# Designing a minibinder against tRNA 2'-phosphotransferase 1

The target is tRNA 2'-phosphotransferase 1 from Danio rerio.

Target sequence: MDCETRGRGRRGRGNRNEESRDVRLSKSLSYVLRHGASKMGLQMNSDGFVFVEELLAHQQFRSFSVDDVERVVASNDKQRFKLCKHPEDDRLQIRANQGHSVQVTDLELREISQDDQDYPREAVHGSYMKHWPSIRSQGLSRMNRTHIHLAPGLPGEGRVISGMRQSCDLAVYIDVTKAMSDGIKFFWSENGVLLTPGDAAGILAPCYFSRAQRLKPLPCDIELH

Starting binder sequence: QSEGERMFREEIAEYVKRLIEEYGNEEYPEIAKDMAAYELIDEMEMPKEEGFKLFEELWEEYQ

Predicted structure:
């Protein structure tokens, strides 16, 4: 087929097949880079990077090319991946920016200091009301991740929650200043997610909650005690 | 169980059926199953232990 018929590939079945393959690749990359590199026998650097050529040589990725990886990374609306060349040998490497369940000791994160002008004083964690009794009594846990994921404070009206999943019906607000004063560290990921490992047990204790809201059907403050 | 919990569980069950179709014939079935489990957990934002338990139950049921 010549190039004049490529426009037809974006209609109906052709367009859905390309999008489906891109979605599959994105989810497979998330698995490898967050959870499964070791199980698949792939070498991950201490900073979380895997060489793209080694990843694509694995049987799970045989149908995908470097071009597919570059397209998925560039088009990802949440910027889940970082793609760059290794400084010593110029080979292409890829990592997840957040969401790891394995330890990545040298993950590139910018630690937040109270001296920073962009220092966030409050952050919000989206969750579900069925979890509220546990969260209220025991705090937020990093669960299956190396960090607790937070959204930065709300610009403008103060009650607008950016970046939360639409399905969340609970918002837990964190007094970042208080937590940092008690020695809890906070970091920015490359893609602007706020991350904390919590305390030594991996917990943000309830004493750091500034407020909580049930978000549906309409936002309503709920008691912390 | 609340109506919301029932609907959420049904949504998970339908997702697992699609995962079986997508991953069920892969050359490396143990890796493929692990990929399917983590896809469910990530997409539905489930706690790991709860998510793996439910995934295993549904994966076995719909084989």
């Amino acid at each position: 087929m010549d190039c004049e018929t490529r426009g037809r590939g974006r209609r109906g079945r052709g367009n859905r097949n390309e999008e489906s393959r891109d979605v599959r690749l994105s989810k497979s990359l998330s698995y490898v880079l967050r959870h499964g590199a070791s199980k698949m026998g792939l070498q991950m650097n201490s900073d979380g990077f895997v060489f793209v050529e080694e990843l694509l040589a694995h049987q799970q990725f045989r149908s995908f090319s470097v071009d597919d990886v570059e397209r998925v990374v560039a088009s990802n609306d949440k910027q889940r991946f970082k793609l760059c060349k290794h400084p010593e040998d110029d080979r292409l490497q890829i990592r997840a920016n957040q969401g790891h369940s394995v330890q990545v000791t040298d993950l590139e994160l910018r630690e937040i200091s109270q001296d920073d002008q962009d220092y966030p004083r409050e952050a919000v964690h989206g969750s579900y009301m069925k979890h509220w009794p546990s969260i209220r009594s025991q705090g937020l846990s990093r669960m299956n991740r190396t960090h607790i994921h937070l959204a930065p404070g709300l610009p403008g009206e103060g009650r607008v929650i950016s970046g939360m999943r639409q399905s969340c019906d609970l918002a837990v607000y964190i007094d970042v200043t208080k937590a940092m004063s008690d020695g809890i560290k906070f970091f920015w990921s490359e893609n602007g997610v706020l991350l904390t490992p919590g305390d030594a047990a991996g917990i943000l204790a309830p004493c750091y909650f500034s407020r909580a809201q049930r978000l549906k059907p309409l936002p309503c403050d709920i008691e912390l005690h | 169980q609340s109506e919301g919990e029932r609907m959420f569980r049904e949504e998970i069950a339908e997702y697992v059926k699609r995962l079986i179709e997508e991953y069920g014939n892969e050359e490396y079935p143990e890796i493929a199953k692990d990929m399917a489990a983590y896809e469910l957990i990530d997409e539905m934002e489930m706690p790991k232990e709860e998510g793996f338990k439910l995934f295993e139950e549904l994966w076995e049921e719909y084989q």

Every structure and every verdict on binding here comes from computation, not from experiment.

## E26->R, I31->F and D34->I

In the starting binder, loop residue E26 forms a salt bridge with target R24. On helix 2, I31 rests against target M40, and D34 bonds to target Y31 and K39. What happens with E26->R, I31->F and D34->I?

Predicted binding is greatly reduced, so the starting sequence remains the working design. No reliable pose emerges. Removing two acids that face positive target residues is a plausible cause.

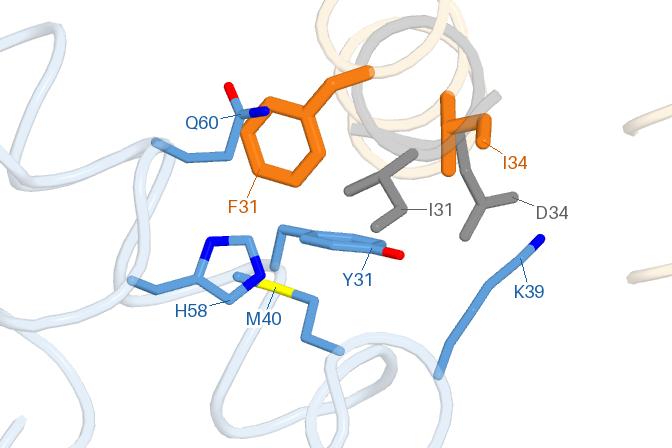
I31->F and D34->I near target Y31, K39 and M40, with old side chains gray, new ones orange and target residues blue. In every panel, a dashed line is a polar contact in that particular model; only those that persist from model to model count as bonds in the text.

## M35->I and E50->W

Binder M35, on helix 2, lies against target S28, Y31 and Q60, while E50, on helix 3, pairs with target K130. How do M35->I and E50->W fare?

Predicted binding is essentially unchanged, and neither substitution is kept. I35 touches the same residues, and W50 leans on target K130 without the charge pair. Other contacts come and go, perhaps balancing out.

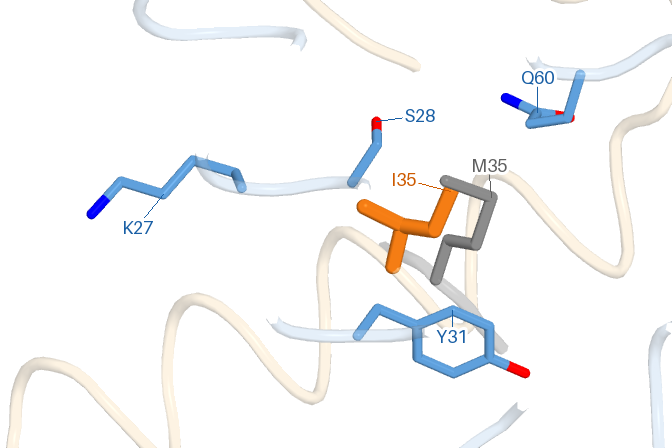
M35->I among target K27, S28, Y31 and Q60.

## Y15->W, E27->H and D34->L

Binder Y15, on helix 1, hydrogen-bonds to target K27, loop residue E27 grazes target Q59, and D34 holds target Y31 and K39. What do Y15->W, E27->H and D34->L do?

They are expected to reduce affinity and are dropped. The pose is uncertain, but leucine can make neither of the aspartate's polar bonds, which may contribute.

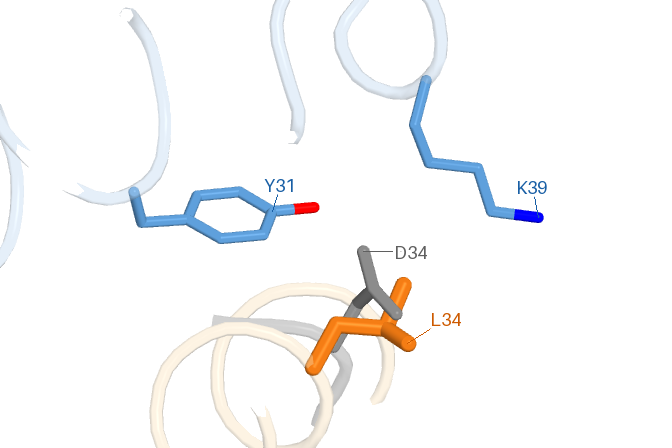
D34->L beside target Y31 and K39.

## Y28->D, D34->E and E45->G

In the binder's loops, Y28 rests on target Q59 and E45 pairs with target R165. D34 engages target Y31 and K39. What follows from Y28->D, D34->E and E45->G?

Predicted binding stays about level, and the working design stands. E34 preserves the aspartate's bonds, suggesting that either acid suits this spot. D28 and G45 hardly reach the target, a loss possibly offset by a new salt bridge from binder E30 to target K39.

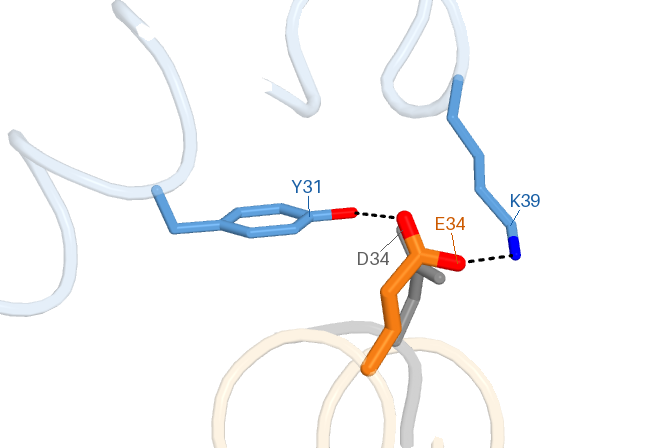
D34->E beside target Y31 and K39.

## E27->L, I41->H and D42->S

Binder E27 and I41 only brush target Q59 and N144, respectively. D42, beside I41 on helix 2, forms salt bridges with target R34 and R145 and a hydrogen bond with target H35. What comes of E27->L, I41->H and D42->S?

Predicted binding is reduced, and the mutant is set aside. It has no dependable pose. The likeliest cost is the lost negative charge beside two target arginines.

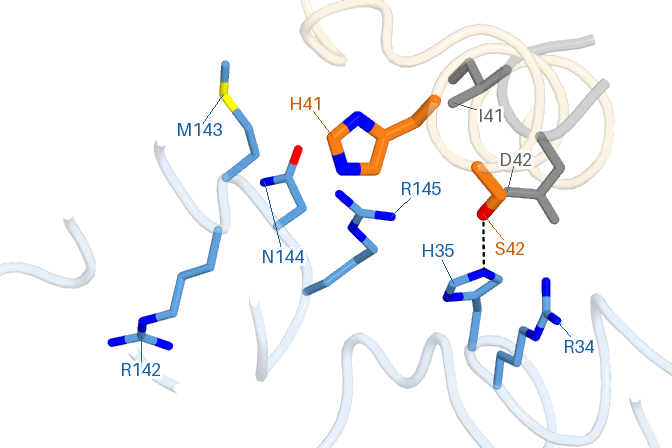
D42->S and I41->H near target R34, H35, N144 and R145.

## Y28->D, M35->F and E43->D

Binder Y28 contacts target Q59, M35 sits among target S28, Y31 and Q60, and E43, on helix 2, skims target K27 and R165. How does a mutant with Y28->D, M35->F and E43->D compare?

Its expected affinity is reduced, and it is not kept. No clear pose is found. Since Y28->D is tolerated in an earlier mutant, suspicion falls on the rigid ring at 35 or the shorter acid at 43.

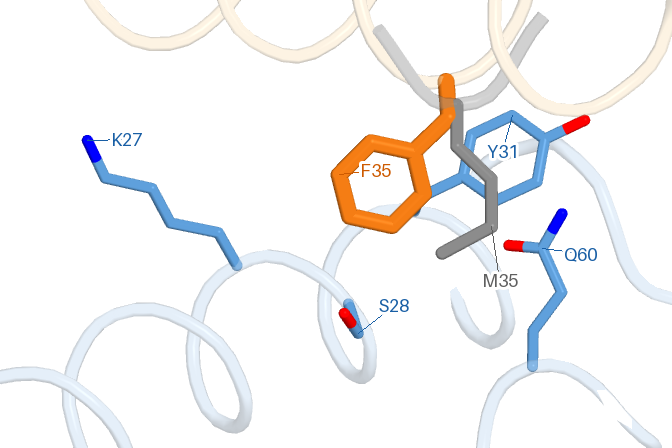
M35->F among target K27, S28, Y31 and Q60.

## Y28->L and M35->Y

What if Y28->L replaces the binder's ring against target Q59, while M35->Y adds one beside target S28, Y31 and Q60?

The pair is expected to reduce affinity and is discarded. The binder cannot be placed with confidence. Position 35 accepts methionine or isoleucine, so an aromatic ring may be too bulky there.

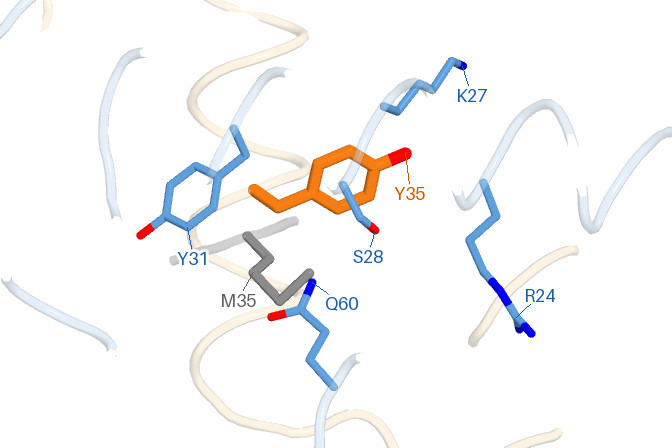
M35->Y near target R24, K27, S28, Y31 and Q60.

## Y38->S and E39->D

On binder helix 2, Y38 nestles against target Y31 and H35, and E39 forms a salt bridge with target K27. What is the effect of Y38->S and E39->D?

Predicted binding is reduced, leaving the working design as it is. The pose is unresolved, but serine probably cannot cover the two target rings, and aspartate may reach the lysine less easily.

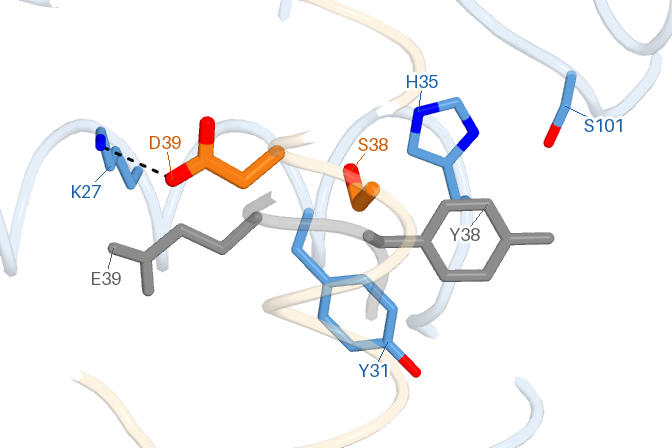
Y38->S and E39->D near target K27, Y31 and H35.

## E26->S, I31->M and E45->G

Binder E26 and E45 pair with target R24 and R165, respectively, and I31 touches target M40. Where do E26->S, I31->M and E45->G lead?

Predicted binding is probably reduced, and the substitutions are not adopted. The binder shifts, with M31 reaching target Y31, M40 and Q60. Both arginine salt bridges disappear, which may outweigh that broader contact.

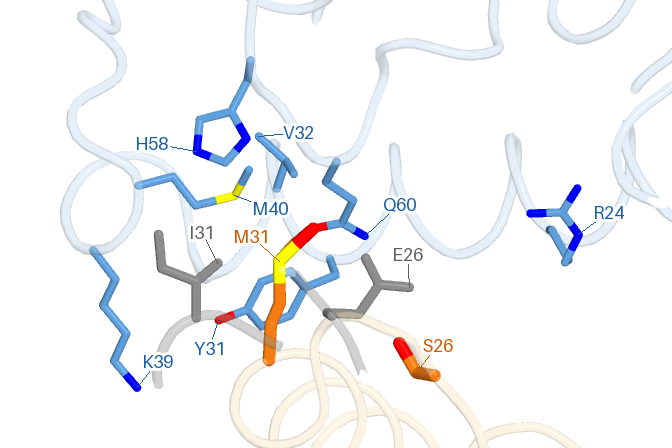
I31->M and E26->S near target R24, Y31, M40 and Q60.

## D42->E and E45->D

Binder D42 engages target R34, H35 and R145, while E45 pairs with target R165. What happens when D42->E lengthens one acid and E45->D shortens the other?

Predicted binding is improved, and this mutant becomes the working design. E42 keeps bonds to target R34 and H35 but loses R145. D45 leaves target R165 to hydrogen-bond with target H125 and S127, lie against Y128 and make a backbone hydrogen bond with H131. This network may explain the gain, though neither substitution is tested alone.

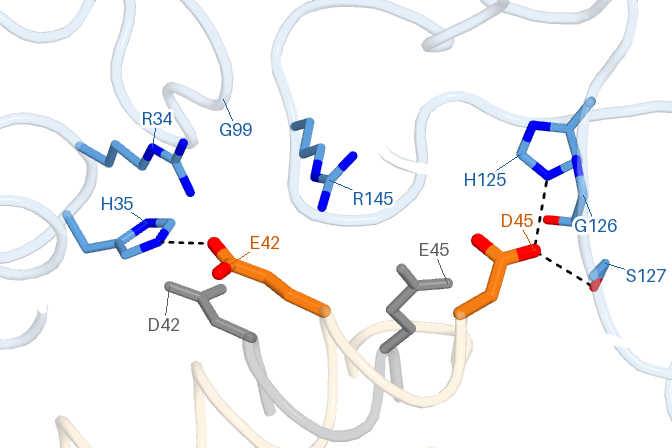
E45->D and D42->E near target R34, H35, H125, S127 and R145.

## Y28->D, M35->F and E43->D alongside E42 and D45

Binder Y28 now hydrogen-bonds to target Q59, and M35 touches target S28 and Y31. E43 has a salt bridge with target R165 and a backbone hydrogen bond with target Y128. How do Y28->D, M35->F and E43->D fare in this setting?

They are expected to reduce affinity sharply and are left behind. No trustworthy pose results. The ring may again crowd position 35, and shortening E43 could cost more now that it is engaged.

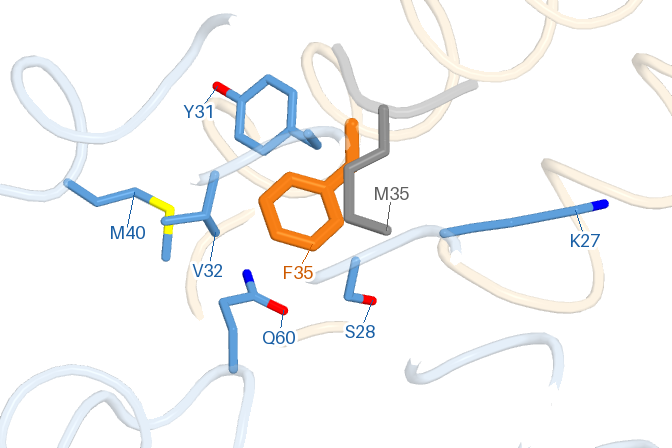
M35->F near target S28, Y31, V32, M40 and Q60.

## I31->L and K48->E

Binder I31 lies against target K39 and M40, and K48, on helix 3, against target N144. What do I31->L and K48->E bring?

Predicted binding is reduced, so the working design is retained. L31 touches target Y31, M40 and Q60, and E48 bonds to target N144 and R145. However, the binder shifts, separating its F8 from target Y128 and K130 and its E22 from target K27. Those losses may exceed the local gains.

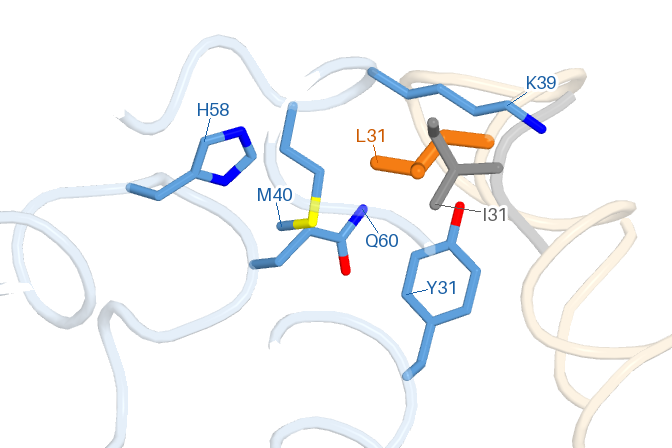
I31->L among target Y31, K39, M40, H58 and Q60.

## F8->T, D34->W and M35->Y

Binder F8, on helix 1, covers target Y128 and K130. D34 bonds to target Y31 and K39, and M35 meets target S28 and Y31. What results from F8->T, D34->W and M35->Y?

Expected affinity is greatly reduced, and the mutant is dropped. With no credible pose, the cause is unclear: the lost ring at 8, the lost charge at 34 and crowding around target Y31 could all matter.

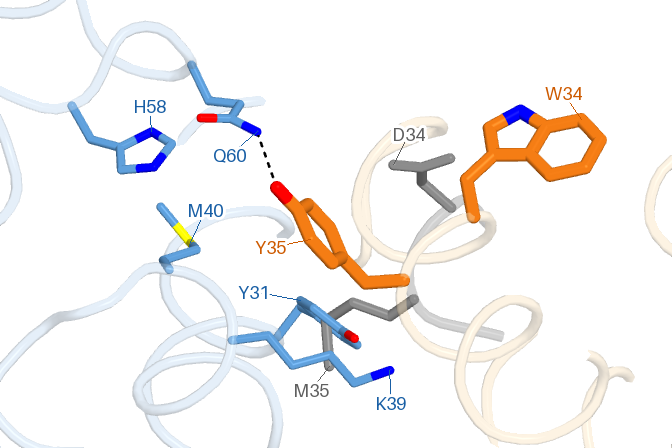
M35->Y and D34->W near target Y31, K39 and M40, with the old binder laid onto the new pose.

## I31->M, E43->W and P47->L

Binder I31 contacts target K39 and M40, E43 holds target Y128 and R165, and loop residue P47 rests on target M143. How does the design respond to I31->M, E43->W and P47->L?

Predicted binding is strongly reduced, and none is carried forward. The mutant's placement is uncertain. Trading the acid beside target R165 for a large neutral ring is one likely contributor.

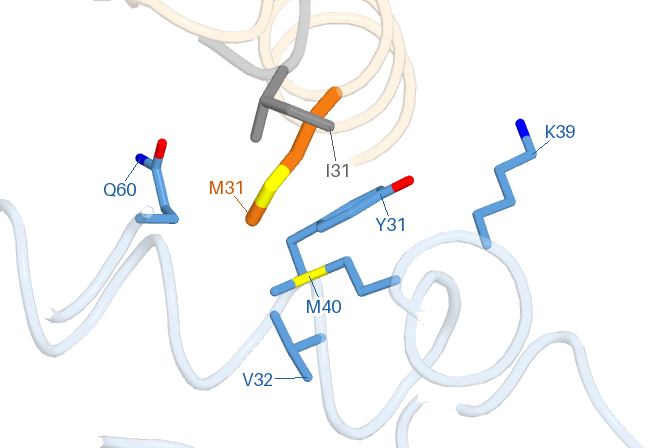
I31->M near target Y31, V32, K39, M40 and Q60.

## I12->S, I31->L and K48->E

Binder I12, on helix 1, has no lasting contact with the target. I31 touches target K39 and M40, and K48 touches target N144. What if I12->S accompanies I31->L and K48->E?

The combination is expected to enhance affinity, and all three enter the working design. L31 reaches target Y31, M40 and Q60, and E48 makes a backbone hydrogen bond with target N144. Binder F8 gains contact with target H131, and binder E50 pairs with target K130.

Only I12->S separates this mutant from the earlier I31->L and K48->E mutant, so it makes the difference in this context. S12 itself makes no steady target contact that would explain why. It may alter how the binder's helices settle.

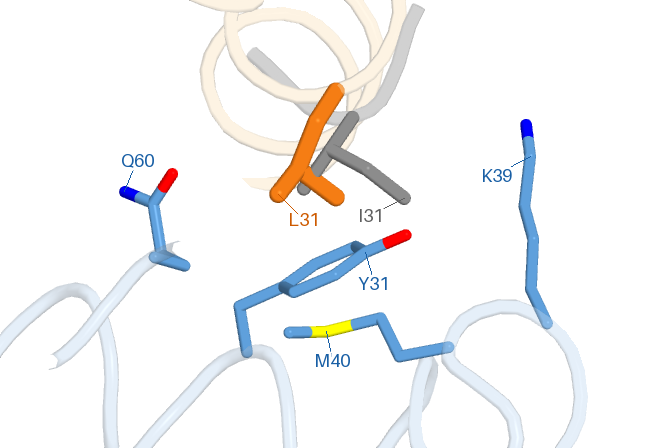
I31->L among target Y31, K39, M40 and Q60.

## E27->N and Y38->H

Binder E27 now forms a salt bridge with target R62, and Y38 lies across target Y31 and H35. What happens with E27->N and Y38->H?

Predicted binding is reduced by a wide margin, and both are discarded. No convincing pose appears. Asparagine removes a charge, and histidine, like serine before it, may be too small and polar to replace the tyrosine.

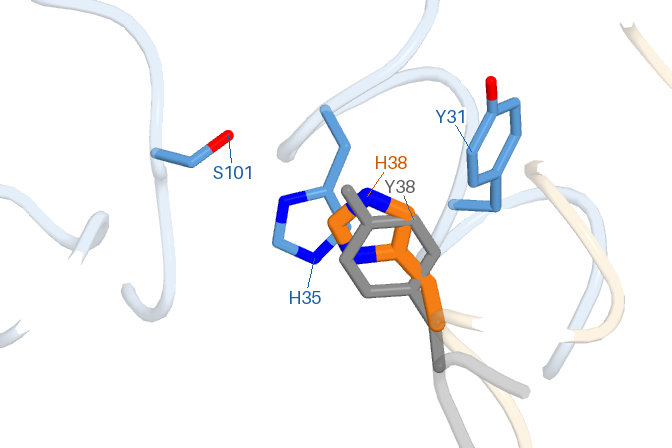
Y38->H beside target Y31, H35 and S101.

## E26->G, M46->I and P47->N

In the binder's loops, E26 pairs with target R24, M46 lightly brushes target H131 and M143, and P47 sits against that same methionine. How do E26->G, M46->I and P47->N perform?

They are expected to reduce affinity and are not kept. I46 and N47 make much the same contacts as before, but G26 lets go of target R24, and binder E50 loses its salt bridge with target K130. The missing charge pairs are the likeliest explanation.

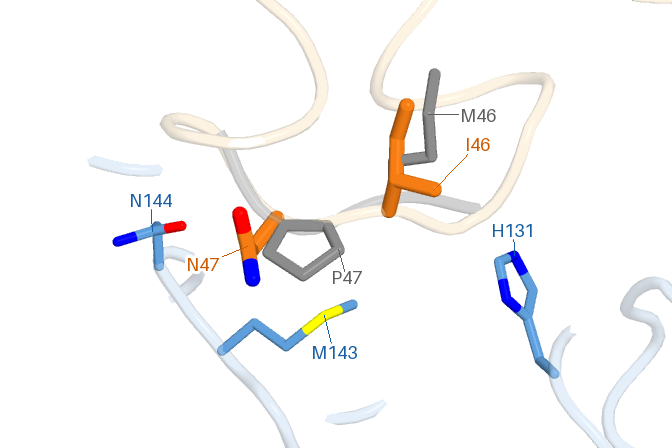
P47->N and M46->I near target H131, M143 and N144.

## Y15->F, Y28->D and P47->N

Binder Y15 no longer touches the target consistently, Y28 leans on target Q59, and P47 meets target M143. What do Y15->F, Y28->D and P47->N do together?

Predicted binding is improved, and all three join the working design. N47 still touches target M143, while F15 and D28 have no stable target partners, so the contacts do not explain the gain. Extra negative charge near a positive surface might help, but earlier mutants containing Y28->D show no benefit.

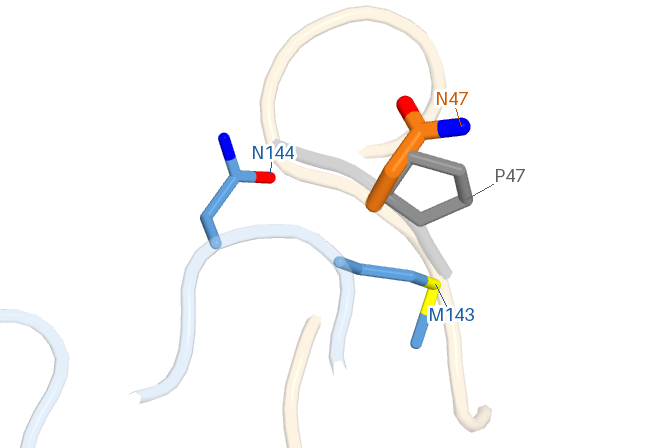
P47->N beside target M143 and N144.

## What does this target want from a binder?

The best design overall carries I12->S, Y15->F, Y28->D, I31->L, D42->E, E45->D, P47->N and K48->E. Its predicted binding is greatly improved over the start, and its interface is modelled with confidence.

Final binder sequence: QSEGERMFREESAEFVKRLIEEYGNEEDPELAKDMAAYELIEEMDMNEEEGFKLFEELWEEYQ

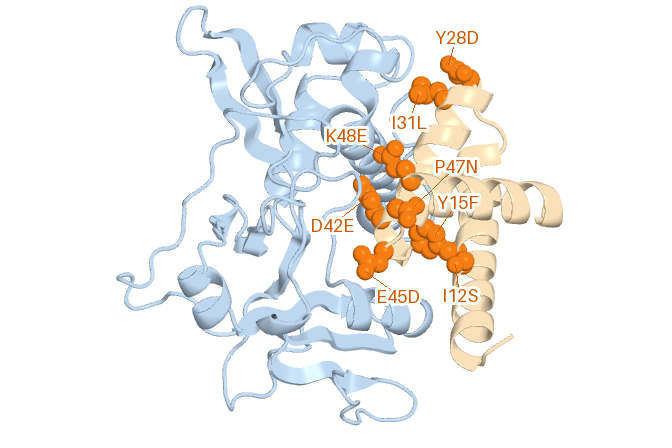
The final complex, with the target pale blue, the binder pale orange and side chains that differ from the start as orange spheres.

The predictions favor acids facing the target's positive residues. Binder E22 and E39 pair with target K27, E26 with target R24, E27 with target R62, D34 with target K39, E43 with target R165, and E50 with target K130. Length appears to matter too: glutamate at 42, facing target R34 and H35, is favored together with aspartate at 45, facing target H125 and S127.

Around target Y31, the predictions favor a nonpolar patch on the binder, with leucine at 31 (alongside serine at 12), methionine or isoleucine at 35, and tyrosine at 38. Binder F8 and M44 cover a second patch around target Y128.

They disfavor aromatic rings at binder position 35, hydrophobic residues at 34, smaller residues at 38, replacement of E43, and loss of the acids at 26, 27 or 42. Each of these warnings is inferred from mutants carrying several substitutions.